User: The target is an NlpC/P60 domain-containing protein from Bacteroidota.

Target sequence: MCFFLYFILITSSTKAQPLIHLPEKEIEDFLCNKGIEIDSCNYHPLYNELYKWLDTPYQYAGNSNNGIDCSGLVKQLYNKIYNISLSGGSKDIFNQVIVINNINELMEGDIVFFKIKKNRISHVGVFLKDGYFIHSSVQKGVIISHLSEPYYQKYYFSGGRIL

Starting minibinder: QNEKLKKLEKKYAKLRKRADQTVKRLIKKLEEIEDPDKREYLMYFYARRFEAYAKELEKIEEEIEEVKKQ

Modelled complex:
């Protein structure tokens, strides 16, 4: 039996929205002030989890709320939200994705990759919606940024999707 | 023409195999998750992704049929 078709059939008969229907008011208000509108399809554990990481300081090879680097944040979010264990740094994560060439095809949870250092993937984040992504910035720690900002436009390399 | 068809068929088979393997692992992972809200979200998350892959597979099938008509 094709497991792919089996999954589609199961999900078609159980298209229930998540039982948790809204984020905490505090989280929704924060996202709204950033211009990020969430609905029942976008609320979900991603936003609840990422809110806990905001303002965590950057730390090279860090992997905790006391300090975390760019790939560390992606791995923590993927483990806690999606129950997926990613390994390595930003380049290693890129080798694990299906490449998303068109920025307009990015979906919630896709990974965004940057070549800040010449000829190598050196920065990574998790895409949210509407050009927004969360990442651990060297200067600012864990923040939400937008792909249209000149710095991120300049260094954007690719999107990637974990299946 | 024959070369293009072989590449498309290989792309289709590779993508389908990866999707099938992922669903198999997902079913196992869902059994390990005790929180029903997290389990429901993961099903929703993957359903959206598999719908995207189903559309990609359908697109490749259409390309194969177009090559065969030439």
């Amino acid at each position: 039996m094709c497991f792919f078709l089996y999954f589609i059939l199961i999900t078609s008969s159980t298209k229930a929205q998540p039982l948790i229907h809204l984020p905490e008011k505090e989280i929704e208000d924060f996202l709204c002030n950033k211009g990020i509108e969430i609905d029942s399809c976008n609320y979900h554990p991603l936003y609840n989890e990422l809110y806990k990481w905001l303002d965590t300081p950057y730390q090279y090879a860090g992997n905790s709320n006391n300090g975390i680097d760019c790939s560390g944040l992606v791995k923590q979010l993927y483990n806690k939200i999606y129950n997926i264990s990613l390994s390595g740094g930003s380049k290693d994560i890129f080798n694990q994705v299906i490449v998303i060439n068109n920025i307009n095809e990015l979906m919630e949870g896709d990974i965004v990759f940057f070549k800040i250092k010449k000829n190598r993937i050196s920065h990574v984040g998790v895409f949210l919606k509407d050009g927004y992504f969360i990442h651990s910035s060297v200067q600012k720690g864990v923040i939400i940024s937008h792909l249209s900002e000149p710095y991120y436009q300049k260094y954007y390399f690719s999107g990637g999707r974990i299946l | 023409q024959n070369e293009k068809l072989k590449k498309l068929e290989k792309k289709y088979a590779k993508l389908r195999k990866r999707a099938d393997q992922t669903v198999k692992r997902l079913i196992k992972k869902l059994e390990e998750i005790e929180d029903p809200d997290k389990r429901e979200y993961l099903m929703y998350f993957y359903a959206r992704r598999f719908e995207a892959y189903a559309k990609e597979l359908e697109k490749i099938e259409e390309e194969i049929e177009e090559v065969k008509k030439q």

Model: All the structures and binding effects here come from computation rather than measurement.

User: The first candidate combines L42I, Y46I and L57N in the binder's second helix. How does it fare?

Model: It ranks worse than its parent, the starting design. There, Leu42 rests against target Tyr82, Tyr46 meets target Phe7, and Leu57 grazes target Phe4. The candidate cannot be placed reliably, so its contacts are unknown. Reshaping this greasy face may spoil the fit, but no single edit can be blamed.

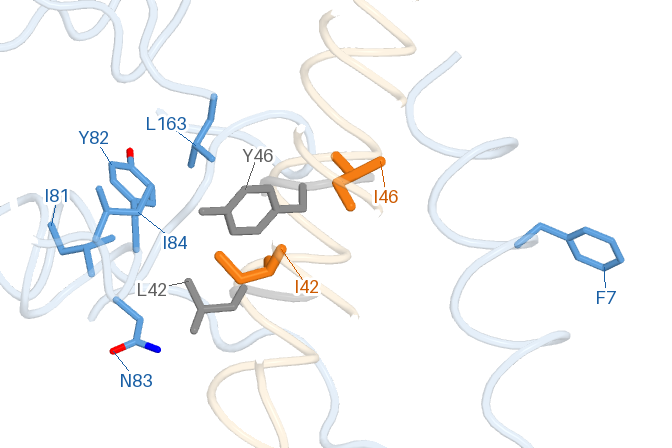
L42I and Y46I near target Phe7 and Tyr82, with old side chains in gray, new ones in orange and target residues in blue. These views use one predicted model apiece and draw its polar contacts as dashes; the description keeps to bonds found in a majority of the models.

User: What about T22S, in the first helix, with F45K and F50Y in the second?

Model: Computed binding goes down, and the binding position becomes uncertain. The parent's Thr22 hydrogen-bonds to the backbone of target Leu163, Phe45 lies against target Tyr82, and Phe50 sits among target Phe4, Phe7 and Leu163. Adding a charge and a hydroxyl to these hydrophobic contacts could be costly.

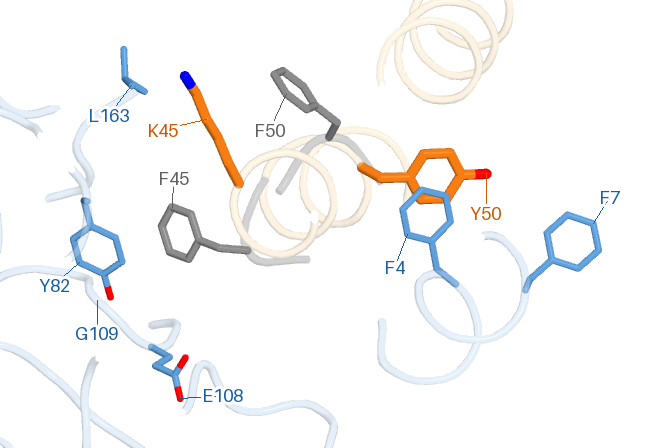
F50Y and F45K with target Phe4, Phe7, Tyr82 and Leu163.

User: And E31K alone, in the first helix?

Model: That is expected to reduce affinity. Binder Glu31 has no lasting contact with the target, and the lysine version has no dependable placement, so contacts do not explain the result.

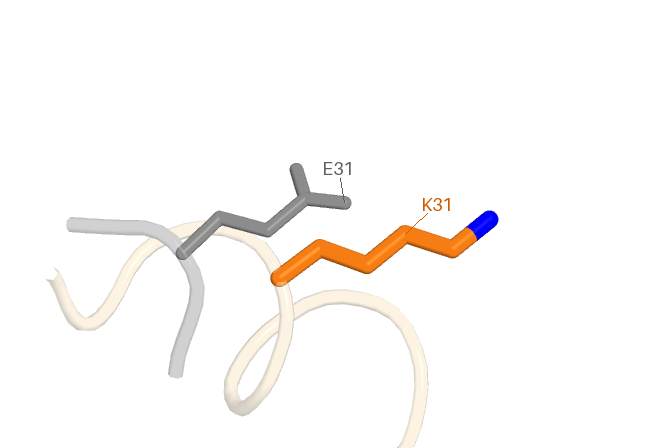
E31K, with no target residue near enough to draw.

User: What do K38W, R49N and K59R do together in the second helix?

Model: The candidate is expected to be a much stronger binder and becomes the parent. Lys38 only brushed target Lys80 and Ile81, whereas Trp38 settles against target Tyr43, Pro45 and Ile81. Arg49 had a salt bridge to target Asp110 and a hydrogen bond to the Glu108 backbone, but sat near the positive Arg161. Asn49 instead lies against target Arg161 and Leu163 and hydrogen-bonds to the Ile162 backbone. Position 59 stays out of contact.

Nearby, binder Arg18 shifts its backbone hydrogen bond from target Gln96 to Leu163. More buried surface and less charge repulsion plausibly both help, though the edits are not separated.

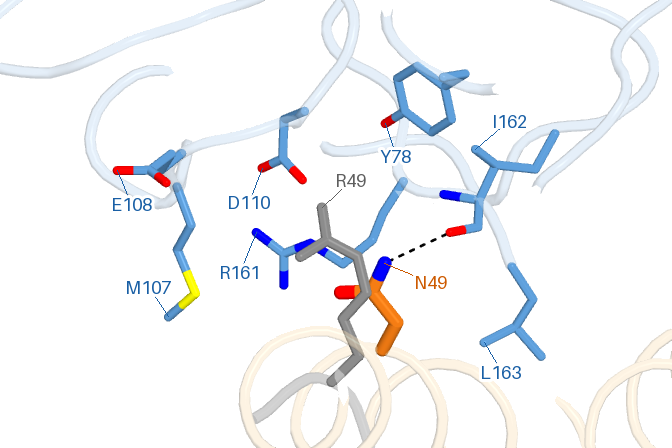
R49N with target Glu108, Asp110, Arg161, Ile162 and Leu163.

User: How about L42A and R48Q on that same helix?

Model: Computed binding drops sharply, with no trustworthy placement. Alanine would lose much of Leu42's reach toward target Tyr82. In this parent, Arg48 touches target Met107, hydrogen-bonds to the Glu108 backbone and pairs with Asp110, despite the nearby Arg161. Neutral glutamine cannot form that salt bridge. Either loss could matter.

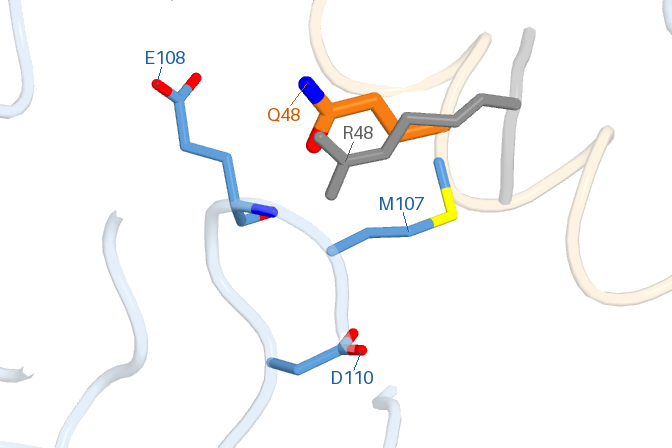
R48Q with target Met107, Glu108 and Asp110.

User: What happens with K29M in the first helix?

Model: It is expected to enhance affinity, and it is carried forward. Both Lys29 and Met29 lie against target Asn83, so the contacts show no obvious cause. An uncharged side chain may be easier to bury there.

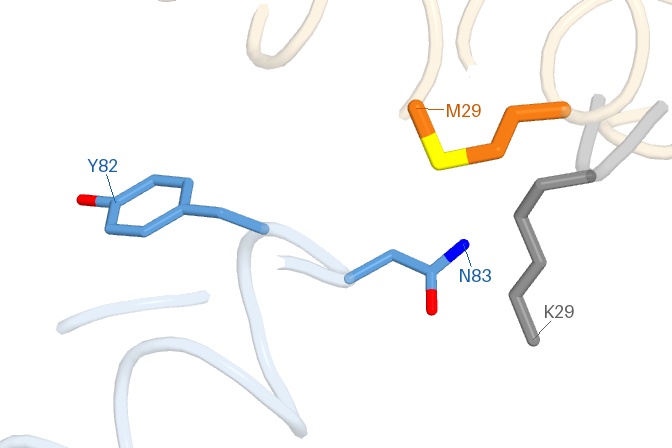
K29M beside target Tyr82 and Asn83.

User: And D35S, in the loop between the helices, with Y53D in the second helix?

Model: This ranks far worse, and the model cannot settle on a complex. Binder Asp35 has no persistent target contact, but Tyr53 covers target Ile98, Ile162 and Leu163. A short, charged aspartate seems poorly suited to that hydrophobic patch, although the loop edit may contribute.

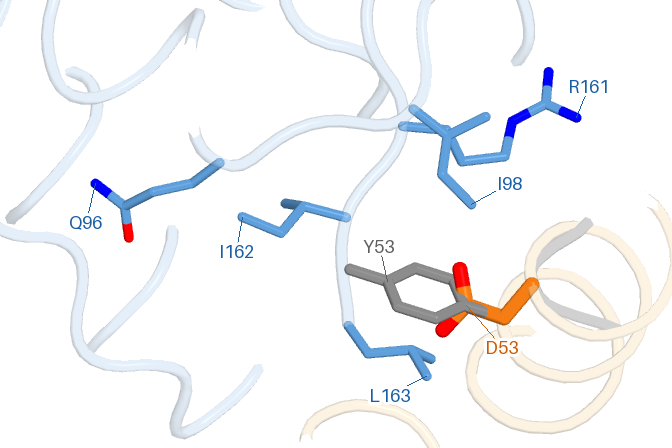
Y53D laid onto the parent's pose, near target Ile98, Ile162 and Leu163.

User: What if T22S is paired with M43R in the second helix?

Model: Computed binding goes up, making this the new parent. Ser22 touches target Leu163 as Thr22 did, and Arg43, like Met43, only skims target Ile10. The binder shifts, however. Its Arg25 now meets target Ile84 and hydrogen-bonds to the Leu163 backbone, and Met29 reaches target Tyr82, while Phe45 and Tyr46 leave Ile84. The gain may come from this reseating, and neither edit can take sole credit.

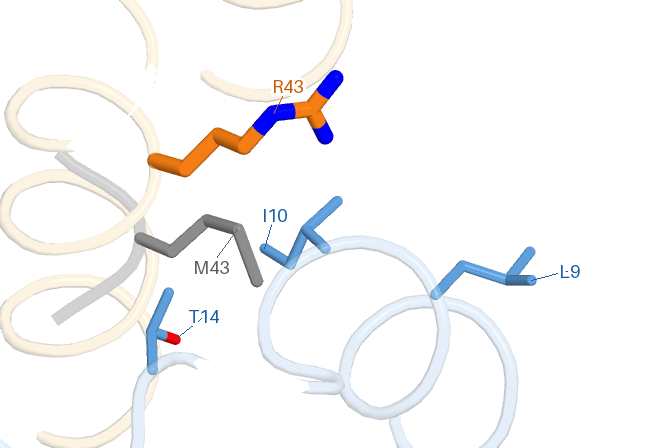
M43R near target Leu9, Ile10 and Thr14.

User: What does F45K do by itself?

Model: It is expected to reduce affinity greatly, and no credible binding position emerges. Binder Phe45 nestles among target Tyr78, Tyr82 and Leu163, where lysine would probably bury a charge in place of a well-fitting ring. That may also explain the earlier candidate containing F45K.

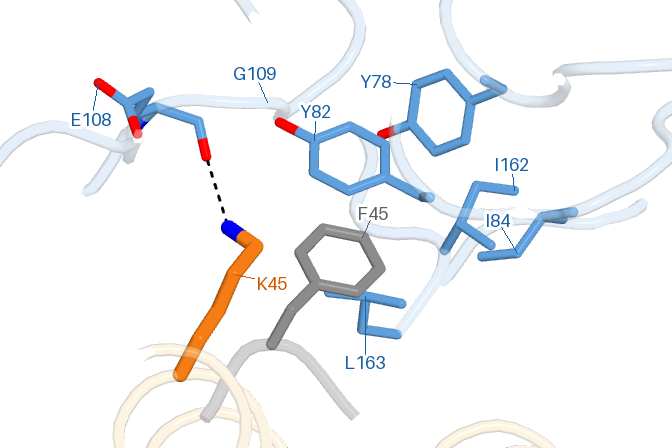
F45K with target Tyr78, Tyr82 and Leu163.

User: How do P36E and D37E, at the start of the second helix, fare with Y53A?

Model: The candidate is expected to be a much weaker binder. Position 36 stays clear of the target. Glu37 keeps Asp37's hydrogen bond to target His21 but loses Ile20. Ala53 still touches target Leu163, but gives up Tyr53's contacts with Ile98 and Ile162 and its hydrogen bond to the Leu163 backbone. Binder Arg18 also lets go of target Ile162 and Leu163, suggesting that the tyrosine supports its neighbors.

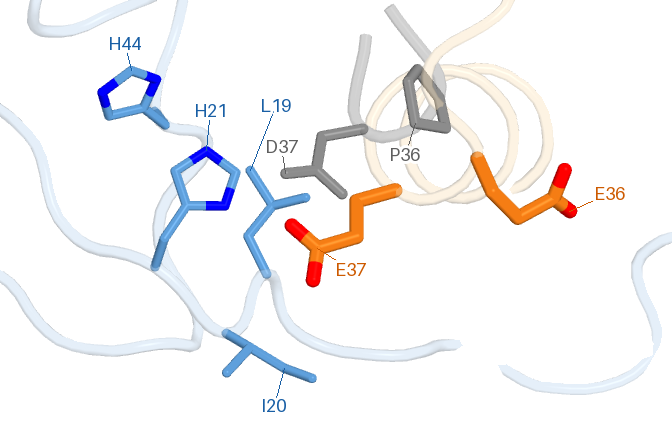
D37E and P36E near target Leu19, Ile20 and His21.

User: What about R18W in the first helix?

Model: Computed binding falls steeply. Arg18 lies along target Ile162 and hydrogen-bonds to the Leu163 backbone, while Trp18 meets target Gln96 instead. Binder Phe45 and Tyr46 lose Leu163 too, although Leu15 gains target Ile98. Arginine's flexible reach and hydrogen-bonding tip appear to suit this end of the target chain better than a bulky ring.

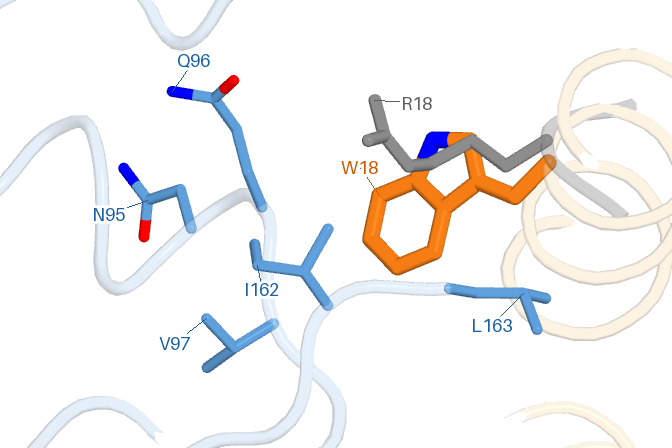
R18W with target Gln96, Ile162 and Leu163.

User: And A19I in the first helix with K55R in the second?

Model: That pair ranks worse. Ala19 lightly touches target Phe3, and the larger Ile19 finds no stable contact. Lys55 was clear of the target, but Arg55 comes near target Arg161, so repulsion between positive charges is one possible cause.

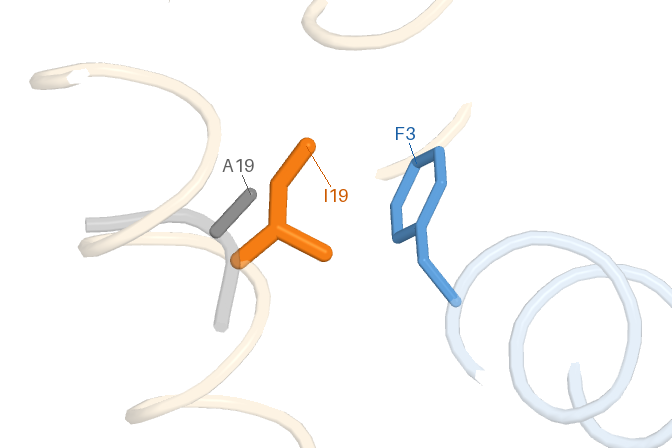
A19I beside target Phe3.

User: What comes of V23L and Y46W, one in each helix?

Model: They are expected to reduce affinity substantially. Val23 touches target Tyr6, and Leu23 adds Met1, Leu5 and Leu9. But Tyr46 hydrogen-bonds to the backbone of target Tyr82 and leans on Leu163, while Trp46 hardly reaches either. Binder Met29 also loses target Tyr82, and Arg25 loses Asn83. The extra contacts apparently do not compensate for loosening the central patch.

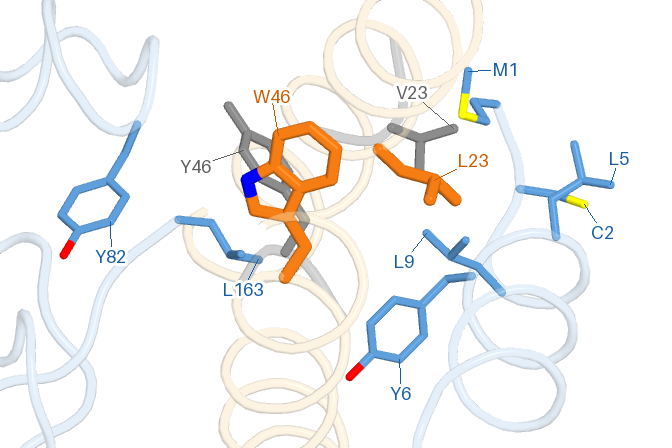
V23L and Y46W with target Leu5, Tyr6, Leu9, Tyr82 and Leu163.

User: How about E40K and N49M in the second helix?

Model: Computed binding goes down a long way. Glu40 rests on target Pro18, which Lys40 merely grazes. Met49 keeps target Leu163 but loses Asn49's contact with Arg161 and its hydrogen bond to the Ile162 backbone, which methionine's side chain cannot replace. Binder Ser22 and Arg25 also lose interactions with target Leu163. A small, neutral, polar residue may fit best at 49, though the charge reversal at 40 could share the blame.

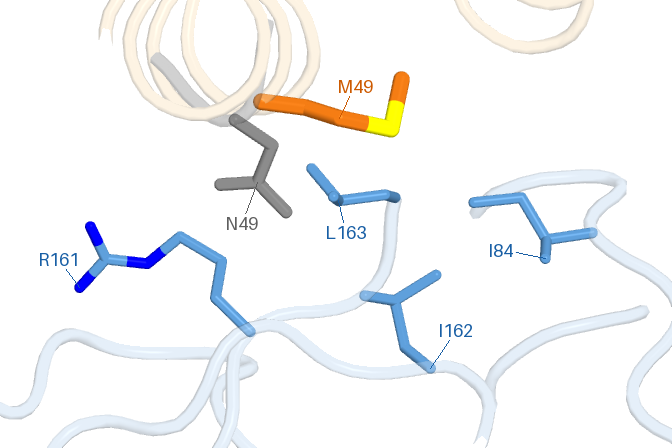
N49M with target Arg161, Ile162 and Leu163.

User: What about D37Q with Y53I?

Model: It ranks far worse. Gln37 keeps target Ile20 but loses Asp37's hydrogen bond to His21. Ile53 retains only target Leu163, without the backbone hydrogen bond, and binder Arg18 swings from target Ile162 and Leu163 to Gln96. This resembles the Y53A candidate and suggests that hydrophobicity alone cannot replace tyrosine's length and hydroxyl, although position 37 changes in both.

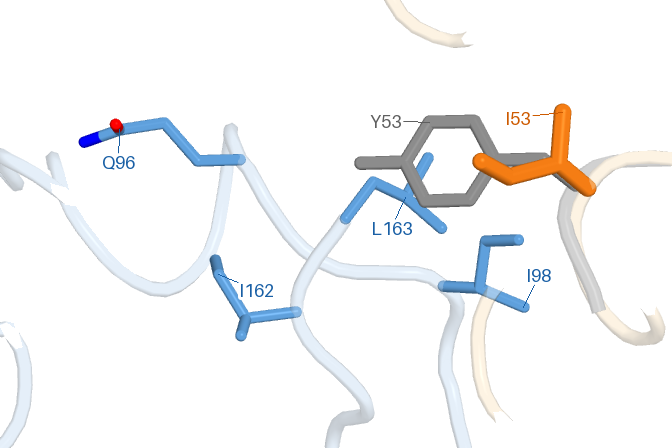
Y53I with target Gln96, Ile98, Ile162 and Leu163.

User: And L15E in the first helix?

Model: Computed binding is essentially unchanged, so the parent stays. Leu15 and Glu15 both just brush target Ile98. Binder Glu56 gains contact with that residue, while Asp37 loses target Ile20 and Tyr44 loses Pro18. Position 15 seems peripheral enough to tolerate a charge.

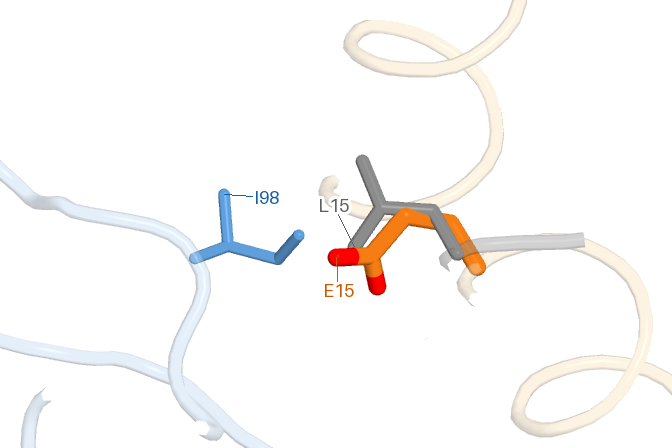
L15E beside target Ile98.

User: Which design is best overall?

Model: The one carrying T22S, K29M, K38W, M43R, R49N and K59R. It ranks far better than the start, and its interface is predicted with confidence.

Its sequence: QNEKLKKLEKKYAKLRKRADQSVKRLIKMLEEIEDPDWREYLRYFYARNFEAYAKELERIEEEIEEVKKQ

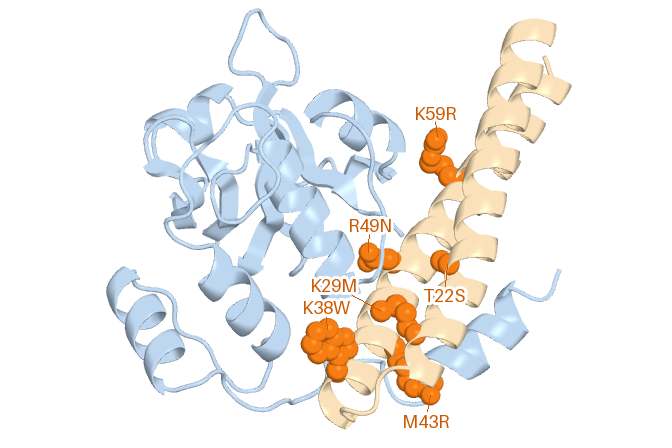
The whole final complex, with the target in pale blue, the binder in pale orange and side chains that differ from the start as orange spheres.

User: What does this target want from a binder?

Model: The predictions favor aromatic and hydrophobic side chains around target Tyr82 and Leu163. Binder Phe45 has the clearest support, with Leu42, Tyr46 and Phe50 alongside it. Trp38 extends the interface to target Tyr43, Pro45 and Ile81, and an uncharged Met29 is preferred beside target Asn83.

They also favor hydrogen bonds to the backbone of target Ile162 and Leu163, supplied by binder Arg18, Arg25, Asn49 and Tyr53, whose ring also covers target Ile98. At the edges, binder Asp37 bonds to target His21, and Arg48 to the Glu108 backbone.

The predictions argue against lysine at binder position 45 or 31, and against tryptophan at 18. Less certainly, because those edits come in combinations, they disfavor shrinking Tyr53 or Leu42, replacing Tyr46, losing the polar groups at 48 and 49, and bringing more positive charge toward target Arg161.